Minibinder design against a CopC family protein

The target is a copper resistance CopC family protein from Bacillaceae, possibly a single domain of it. The site lies mostly on beta strands, with a few loop residues, and mixes hydrophobic side chains with polar and acidic ones.

Target sequence: MKESTPKEGEVIAQPIQEVTLIFETKVEQTSKITVLNSNGESIPLGNFVIEDDEMWATFLQPLENGDYKVNWTVIGGDGHPIDGHFSFTTS

Starting binder, a helical design of 93 residues: SELLDFIDEIIETMKTLEPSEAKKTLFEFYKRLGLLAISQSEEVKEKINIVLDIMQEMINADDIEKAMQVLTDELISALRELREVAEEEELNQ

Modelled complex:
């Protein structure tokens, strides 16, 4: 993963409604994201779309204050999955 | 309104959009429309989601030129229906 918004470890004072993940290579349409709150509960996504090297998602509502973990799986052009994660905080 | 203006921008752009630029353009439209949806009524959100589903099908297509031939009229029709619902809600406010 090249970069994300929010960034790894970022603390954001504003309500967040979207996440962006950018990769070094093209991302296959079978790639996915899940977002967990601090209780390990999955946060439902509103929209999710992939184009070229970017994955983008929204939440149904602005996130409540707390800690969140984004888990991602990227399927590369060779078909091999790569897993990763990052975390951020809203306050 | 920002939503009505953006719908008009999308419709106008679709009339002249070249296949080589289509996926990136639709991706940017998808993202902006998805964000505008969050503050809308449930009825407007439903119409936005119909538009987004068509955009996503085009973005995911293996043959974008063929997808545009098949889906562009459907997309424009869905955008016009969305515009009618959104405009009527604004007039009733």
């Amino acid at each position: 993963m090249k970069e994300s918004t929010p960034k790894e470890g970022e603390v954001i004072a504003q309500p967040i409604q979207e996440v962006t993940l950018i990769f070094e290579t093209k991302v296959e349409q079978t790639s996915k994201i899940t977002v967990l709150n601090s209780n390990g509960e999955s946060i439902p996504l509103g929209n999710f779309v992939i184009e070229d090297d970017e994955m983008w998602a929204t939440f149904l509502q602005p996130l409540e204050n707390g800690d969140y973990k984004v888990n991602w799986t990227v399927i590369g052009g060779d078909g091999h999955p790569i897993d990763g994660h990052f975390s951020f905080t809203t306050s | 309104s920002e939503l009505l203006d953006f719908i008009d921008e999308i419709i106008e752009t679709m009339k002249t959009l070249e296949p080589s630029e289509a996926k990136k353009t639709l991706f940017e439209f998808y993202k902006r429309l998805g964000l505008l949806a969050i503050s809308q009524s449930e009825e407007v959100k439903e119409k936005i989601n119909i538009v987004l589903d068509i955009m996503q099908e085009m973005i995911n297509a293996d043959d974008i030129e063929k997808a545009m031939q098949v889906l562009t009229d459907e997309l424009i029709s869905a955008l016009r229906e969305l515009r009618e619902v959104a405009e009527e809600e604004e007039l009733n406010q």

All structures and binding outcomes here are computed, not measured. At the start, binder helix 2 lays Phe27, Tyr30, Lys31 and Leu35 across a target surface that includes Val49, Trp56 and several glutamates, while helix 3 contributes Gln56, Ile59 and Asn60. Each step mutates the incumbent, the best binder design so far.

Step 1 combines K23Y, G34K and L35H in helix 2 and gives a large predicted loss. In the incumbent, binder Lys23 rests against target Glu51, Gly34 grazes target Asn47 and Trp56, and Leu35 sits on target Glu18 and Trp56. The variant cannot be placed reliably on the target, so there are no new contacts to read, and this step alone cannot assign blame.

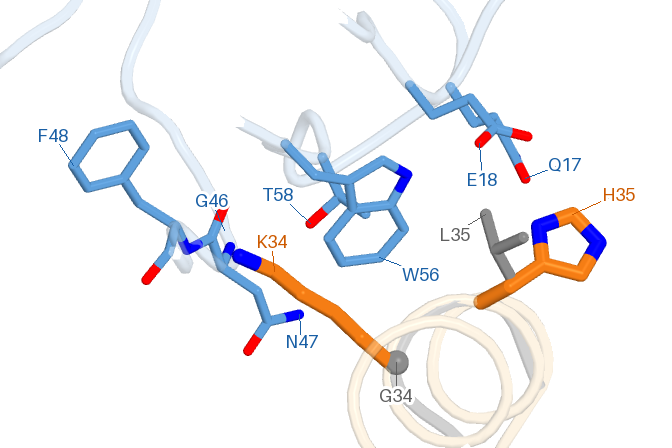
L35H and G34K, laid onto the earlier pose, with old side chains in gray, new ones in orange and target residues, including Glu18, Asn47 and Trp56, in blue. Throughout, dashed lines are the polar contacts of just the one model drawn; the text counts only contacts that most of the models share.

Step 2, Y30F, brings a predicted gain. Binder Tyr30, in helix 2, lies against target Asn47, Val49 and Trp56; phenylalanine keeps those partners and adds target Phe48. Only the hydroxyl is removed, which suggests that a plain aromatic ring settles more closely into this largely nonpolar patch. The Phe30 design becomes the incumbent.

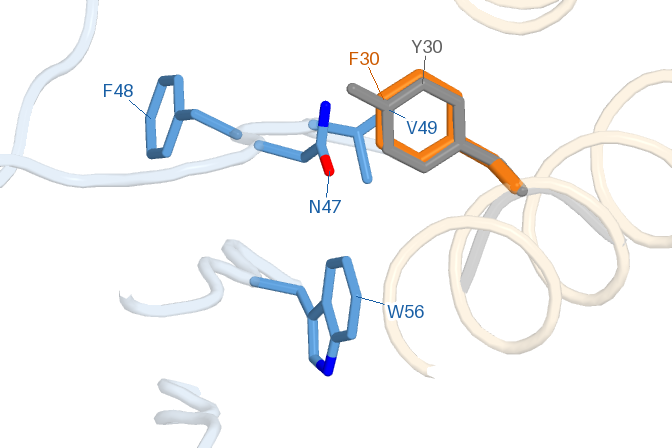
Y30F with target Asn47, Phe48, Val49 and Trp56.

Step 3 makes Q56V in helix 3, and the predicted loss is large. Binder Gln56 hydrogen bonds to the backbone of target Phe48, whereas the valine variant has no dependable binding pose. Valine is shorter and its side chain cannot hydrogen bond, so the mutation probably removes a polar anchor to the strand.

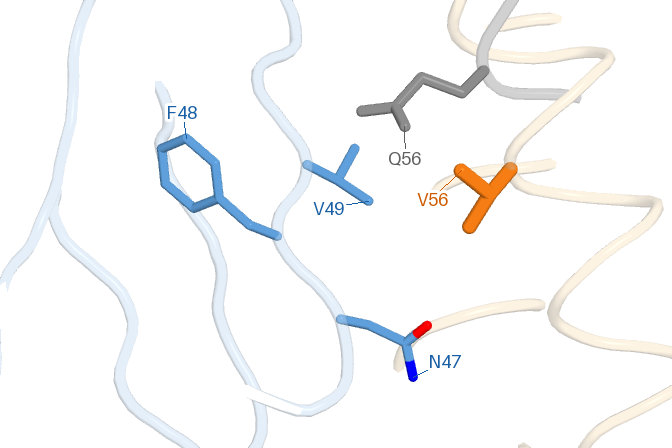
Q56V beside target Asn47, Phe48 and Val49.

In step 4, F27Y, G34A and L35Y together produce a large predicted loss. Binder Tyr27 keeps the contacts of Phe27 with target Val49, Glu51 and Glu54 and adds a hydrogen bond to Glu54. Ala34 meets target Asn47 and Trp56 more firmly than glycine does. However, where Leu35 fits against target Glu18, Trp56 and Thr58, Tyr35 only skims Gln17, Glu18 and Trp56, and binder Phe30 loses target Phe48. Poorer packing may outweigh the new hydrogen bond, though the mutations cannot be separated.

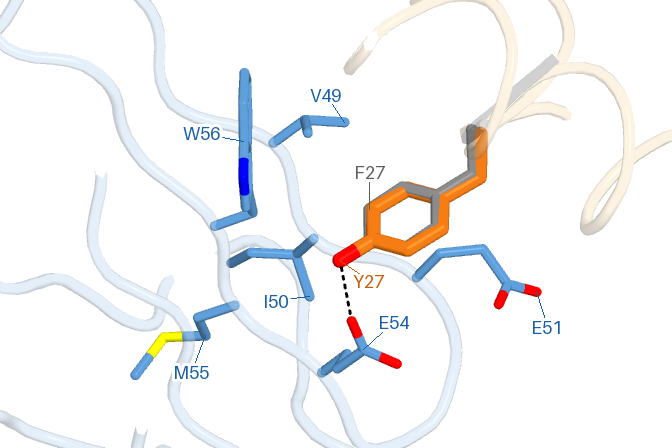
F27Y among target residues including Val49, Glu51 and Glu54.

Step 5 takes G34K alone, with a large predicted loss. Binder Gly34 sits just within reach of target Asn47, Trp56 and Thr58, and with lysine there no trustworthy complex emerges. A long, charged side chain probably lacks room where helix 2 passes so near the strands. This mutation could by itself account for step 1, although that does not clear the other two.

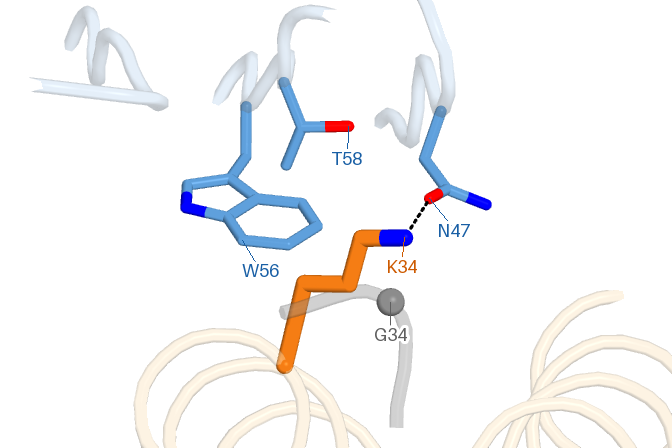
G34K facing target Asn47, Trp56 and Thr58.

Step 6 is F30V, and a large predicted loss follows. The binder's ring spans target Asn47, Phe48, Val49 and Trp56, while valine makes only glancing contact with Val49 and Trp56. Elsewhere, binder Gln56 trades its backbone hydrogen bond for contact with target Val49, Phe27 picks up target Trp56, and Ile38 leaves target Thr58. The interface seems to shift around the missing ring without compensating for it. Hydrophobicity alone appears insufficient at position 30.

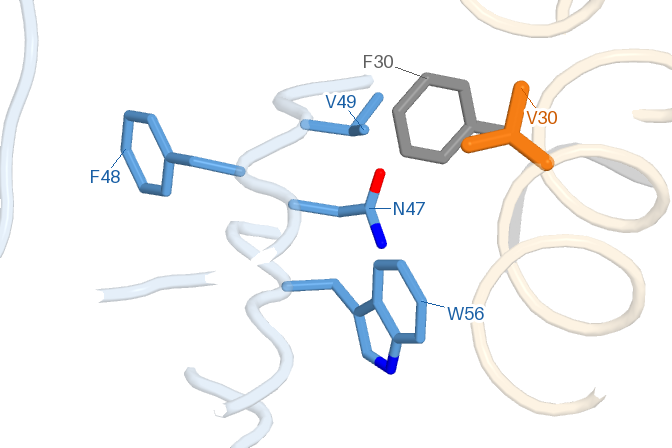
F30V with target Asn47, Phe48, Val49 and Trp56.

Step 7 joins F27W, F30I and L52F, for a large predicted loss. In the incumbent, Phe27 and Phe30 both lean on target Val49, and Leu52 in helix 3 brushes target Asn47. The variant's position on the target is uncertain. Replacing the ring at position 30 with a branched aliphatic group echoes step 6, but the extra bulk at 27 or 52 could also contribute.

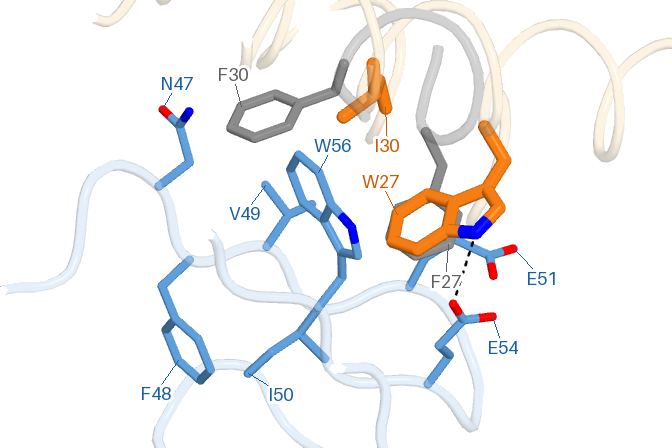
F27W and F30I near target Asn47, Val49, Glu51, Glu54 and Trp56.

With A37L in helix 2, step 8 yields a predicted gain. Binder Ala37 has no persistent contact with the target; leucine just reaches target Asn47, while neighboring binder Ile38 gives up target Thr58. The larger side chain may fill space at the interface rim or steady the helix, but so light a contact does not explain the result well. Leu37 joins Phe30 in the incumbent.

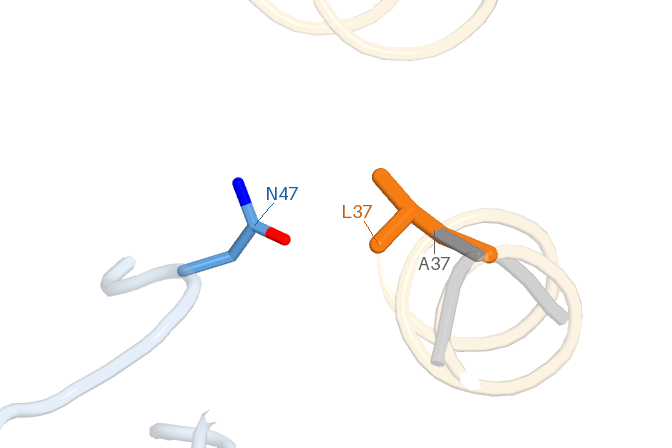
A37L and target Asn47.

Step 9, F27R, results in a large predicted loss. In this incumbent, Phe27 covers target Val49, Ile50, Glu51 and Glu54, and arginine leaves the binder without a well-defined pose. The nearby glutamates might seem to invite a positive charge. More likely, the position depends on a ring lying over the valine and the nonpolar stems of those glutamates.

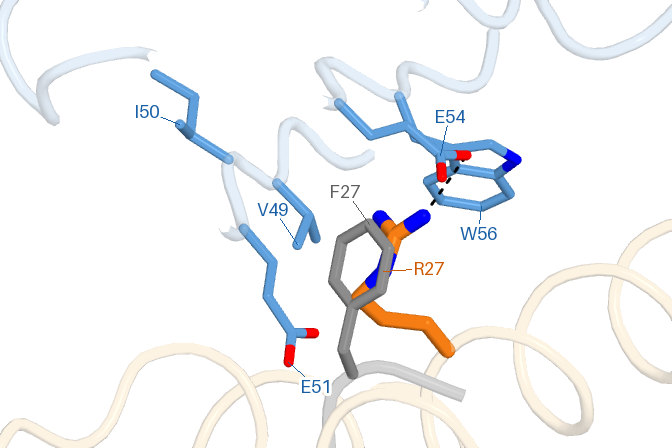
F27R with target Val49, Ile50, Glu51, Glu54 and Trp56.

Step 10 introduces L52I and incurs a large predicted loss. Either side chain makes only marginal contact with target Asn47, but the variant lacks the incumbent's hydrogen bond from binder Asn49 to that same residue. Isoleucine branches closer to the backbone, which may disturb helix 3 enough to misalign the bond.

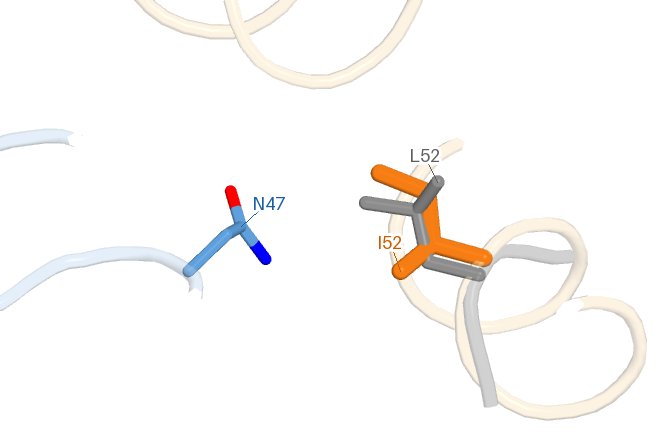
L52I next to target Asn47.

Step 11, L35I, leaves predicted binding essentially unchanged. Binder Ile35 rests on target Glu18 and Trp56 just as leucine does. The exchange that is costly at position 52 is tolerated here, presumably because either aliphatic shape can cover this part of the tryptophan. The incumbent keeps Leu35.

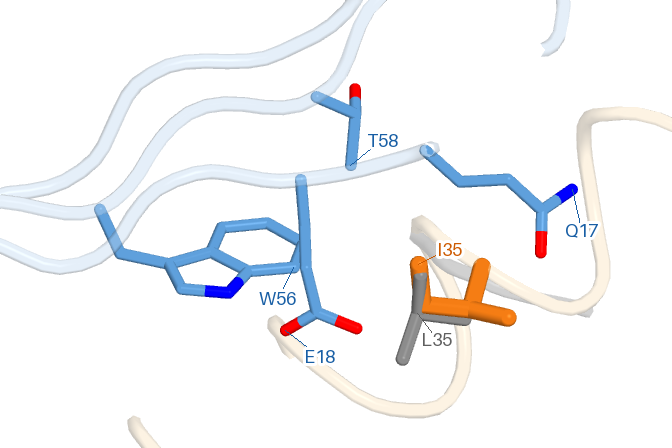
L35I with target Gln17, Glu18, Trp56 and Thr58.

Step 12 applies F27A, K31I and L35M, and the outcome is a large predicted loss. No credible pose remains. Alanine removes the binder ring that covers target Val49, isoleucine cannot reproduce the salt bridge from binder Lys31 to target Glu54, and methionine puts a more flexible chain where Leu35 meets target Trp56. The first two look chemically most damaging, but none is tested alone.

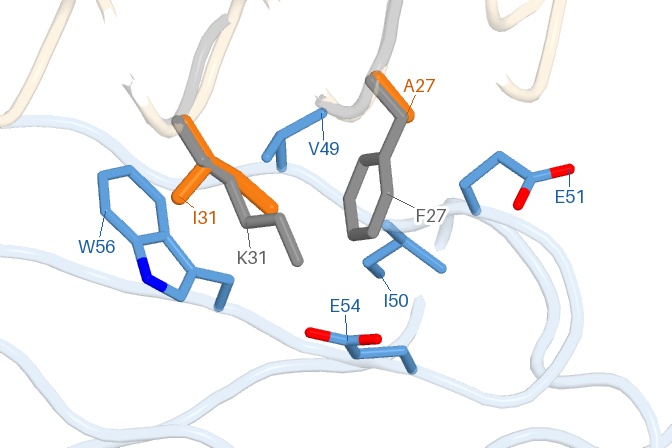
F27A and K31I, laid onto the earlier pose, with target Val49, Glu51, Glu54 and Trp56.

In step 13, K23R, F27L and Q56E lead to a large predicted loss. The incumbent has Lys23 against target Glu51, Phe27 over its usual patch, and Gln56 now modelled against target Val49. The variant cannot be positioned with confidence. Leucine offers less flat surface than phenylalanine, and glutamate brings negative charge toward an already acidic site; either could matter, and an effect of the arginine is not excluded.

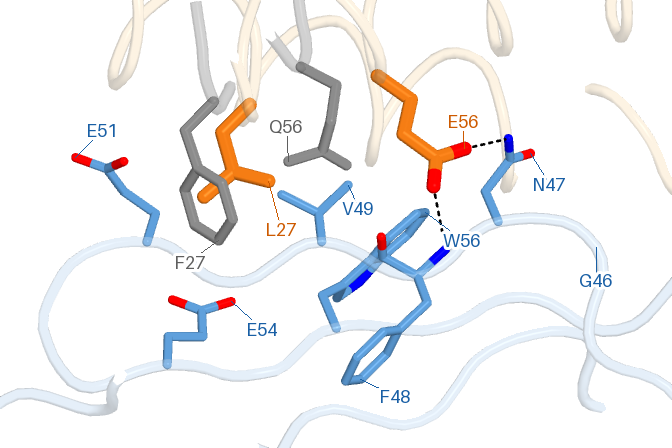
F27L and Q56E near target Phe48, Val49, Glu51 and Glu54.

Step 14 makes V70E, with no appreciable predicted change. Position 70 lies in binder helix 4, where neither valine nor glutamate holds a lasting contact with the target. That probably explains why a new charge matters so little. Val70 stays.

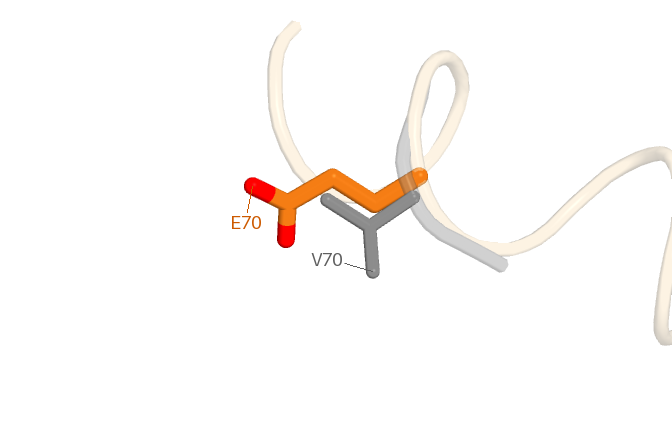
V70E, with no target residue near enough to draw.

Step 15 is L52H, a large predicted loss. Histidine turns the faint contact of binder Leu52 with target Asn47 into a hydrogen bond, yet the bond from binder Asn49 to Asn47 disappears. Isoleucine loses the same bond in step 10, so leucine may serve mainly to support the local geometry. A new hydrogen bond need not repay the one it displaces.

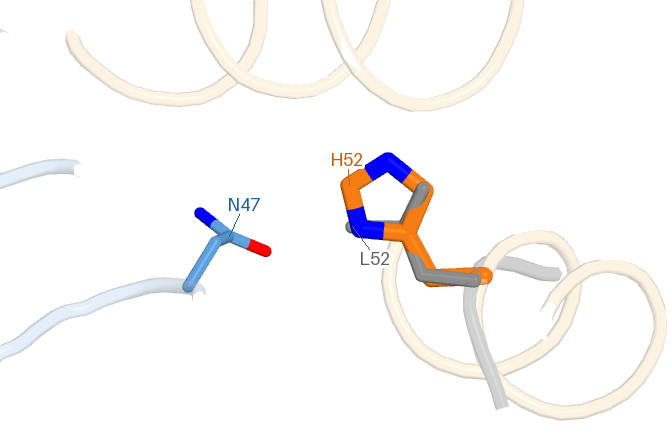
L52H next to target Asn47.

Step 16 groups S20A, E28N and N60A and delivers a predicted gain. Binder positions 20 and 28, in helix 2, have no sustained target contact before or after. In helix 3, Ala60 still touches target Gln29 but gives up the hydrogen bond that Asn60 makes to it. Meanwhile, binder Lys24 forms a salt bridge with target Glu51. Removing Glu28, one helical turn away, may free that lysine, though no single mutation can be credited. All three pass into the incumbent.

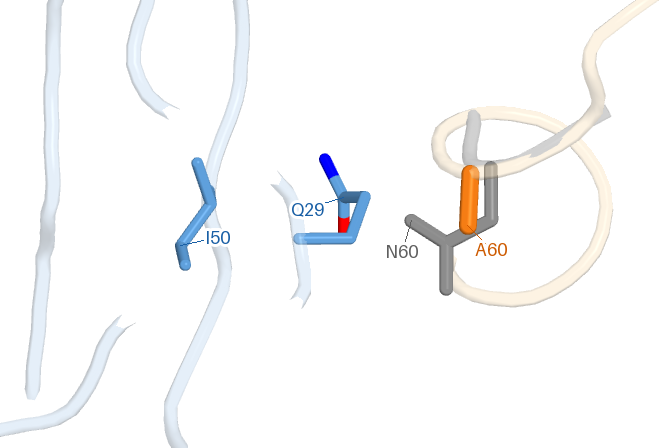
N60A with target Gln29 and Ile50.

Step 17, L36F, shows a predicted loss. Neither residue at this helix 2 position engages the target consistently, but binder Phe30 loses target Phe48, and binder Asn49 loses its hydrogen bond to target Asn47. The bulkier ring may alter the binder's own packing and so shift the interface indirectly. Leu36 is retained.

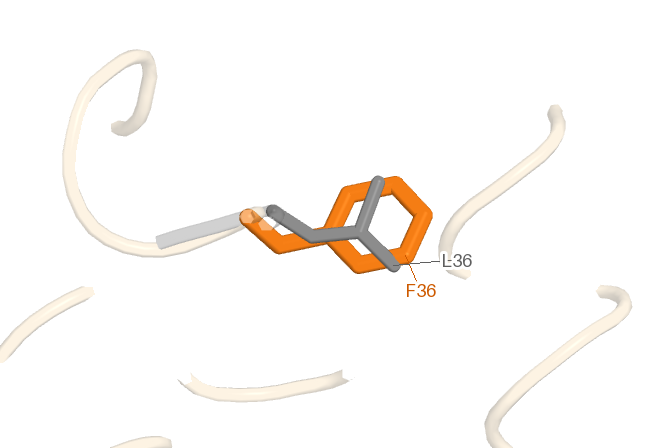
L36F, with no target residue close enough to appear.

The best design overall is the one from step 16. It carries S20A, E28N, Y30F, A37L and N60A, and represents a large predicted gain over the start, with a confidently modelled interface.

Final sequence: SELLDFIDEIIETMKTLEPAEAKKTLFNFFKRLGLLLISQSEEVKEKINIVLDIMQEMIAADDIEKAMQVLTDELISALRELREVAEEEELNQ

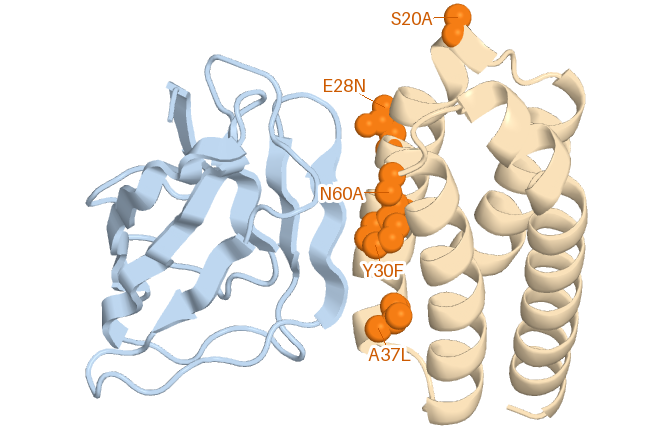
The whole final complex, with the target in pale blue, the binder in pale orange and side chains that differ from the start as orange spheres.

The predictions favor a binder that covers target Val49 and Trp56 with phenylalanines at positions 27 and 30. At 30, phenylalanine outperforms both tyrosine and valine, and reaches target Phe48. At 27, arginine is costly, and every other replacement also accompanies a predicted loss, though only in combinations. Beside these rings, binder position 35 takes leucine or isoleucine against target Glu18 and Trp56, position 37 prefers leucine to alanine, and Ile38 and Ile59 extend the packing to target Gln17 and Val49, respectively.

Around this center, the favored design sets lysines against the acidic residues, with binder Lys23 and Lys24 at target Glu51 and binder Lys31 at target Glu54. Neutral amides supply hydrogen bonds, from binder Gln56 to the backbone of target Phe48 and from binder Asn49 to target Asn47, while alanine suffices at position 60. The predictions argue against lysine in place of binder Gly34, valine at 30 or 56, and changes to Leu52 or Leu36 that disturb the Asn49 bond. They give no reason to trade established packing or an existing hydrogen bond at the center of the site for a new polar contact.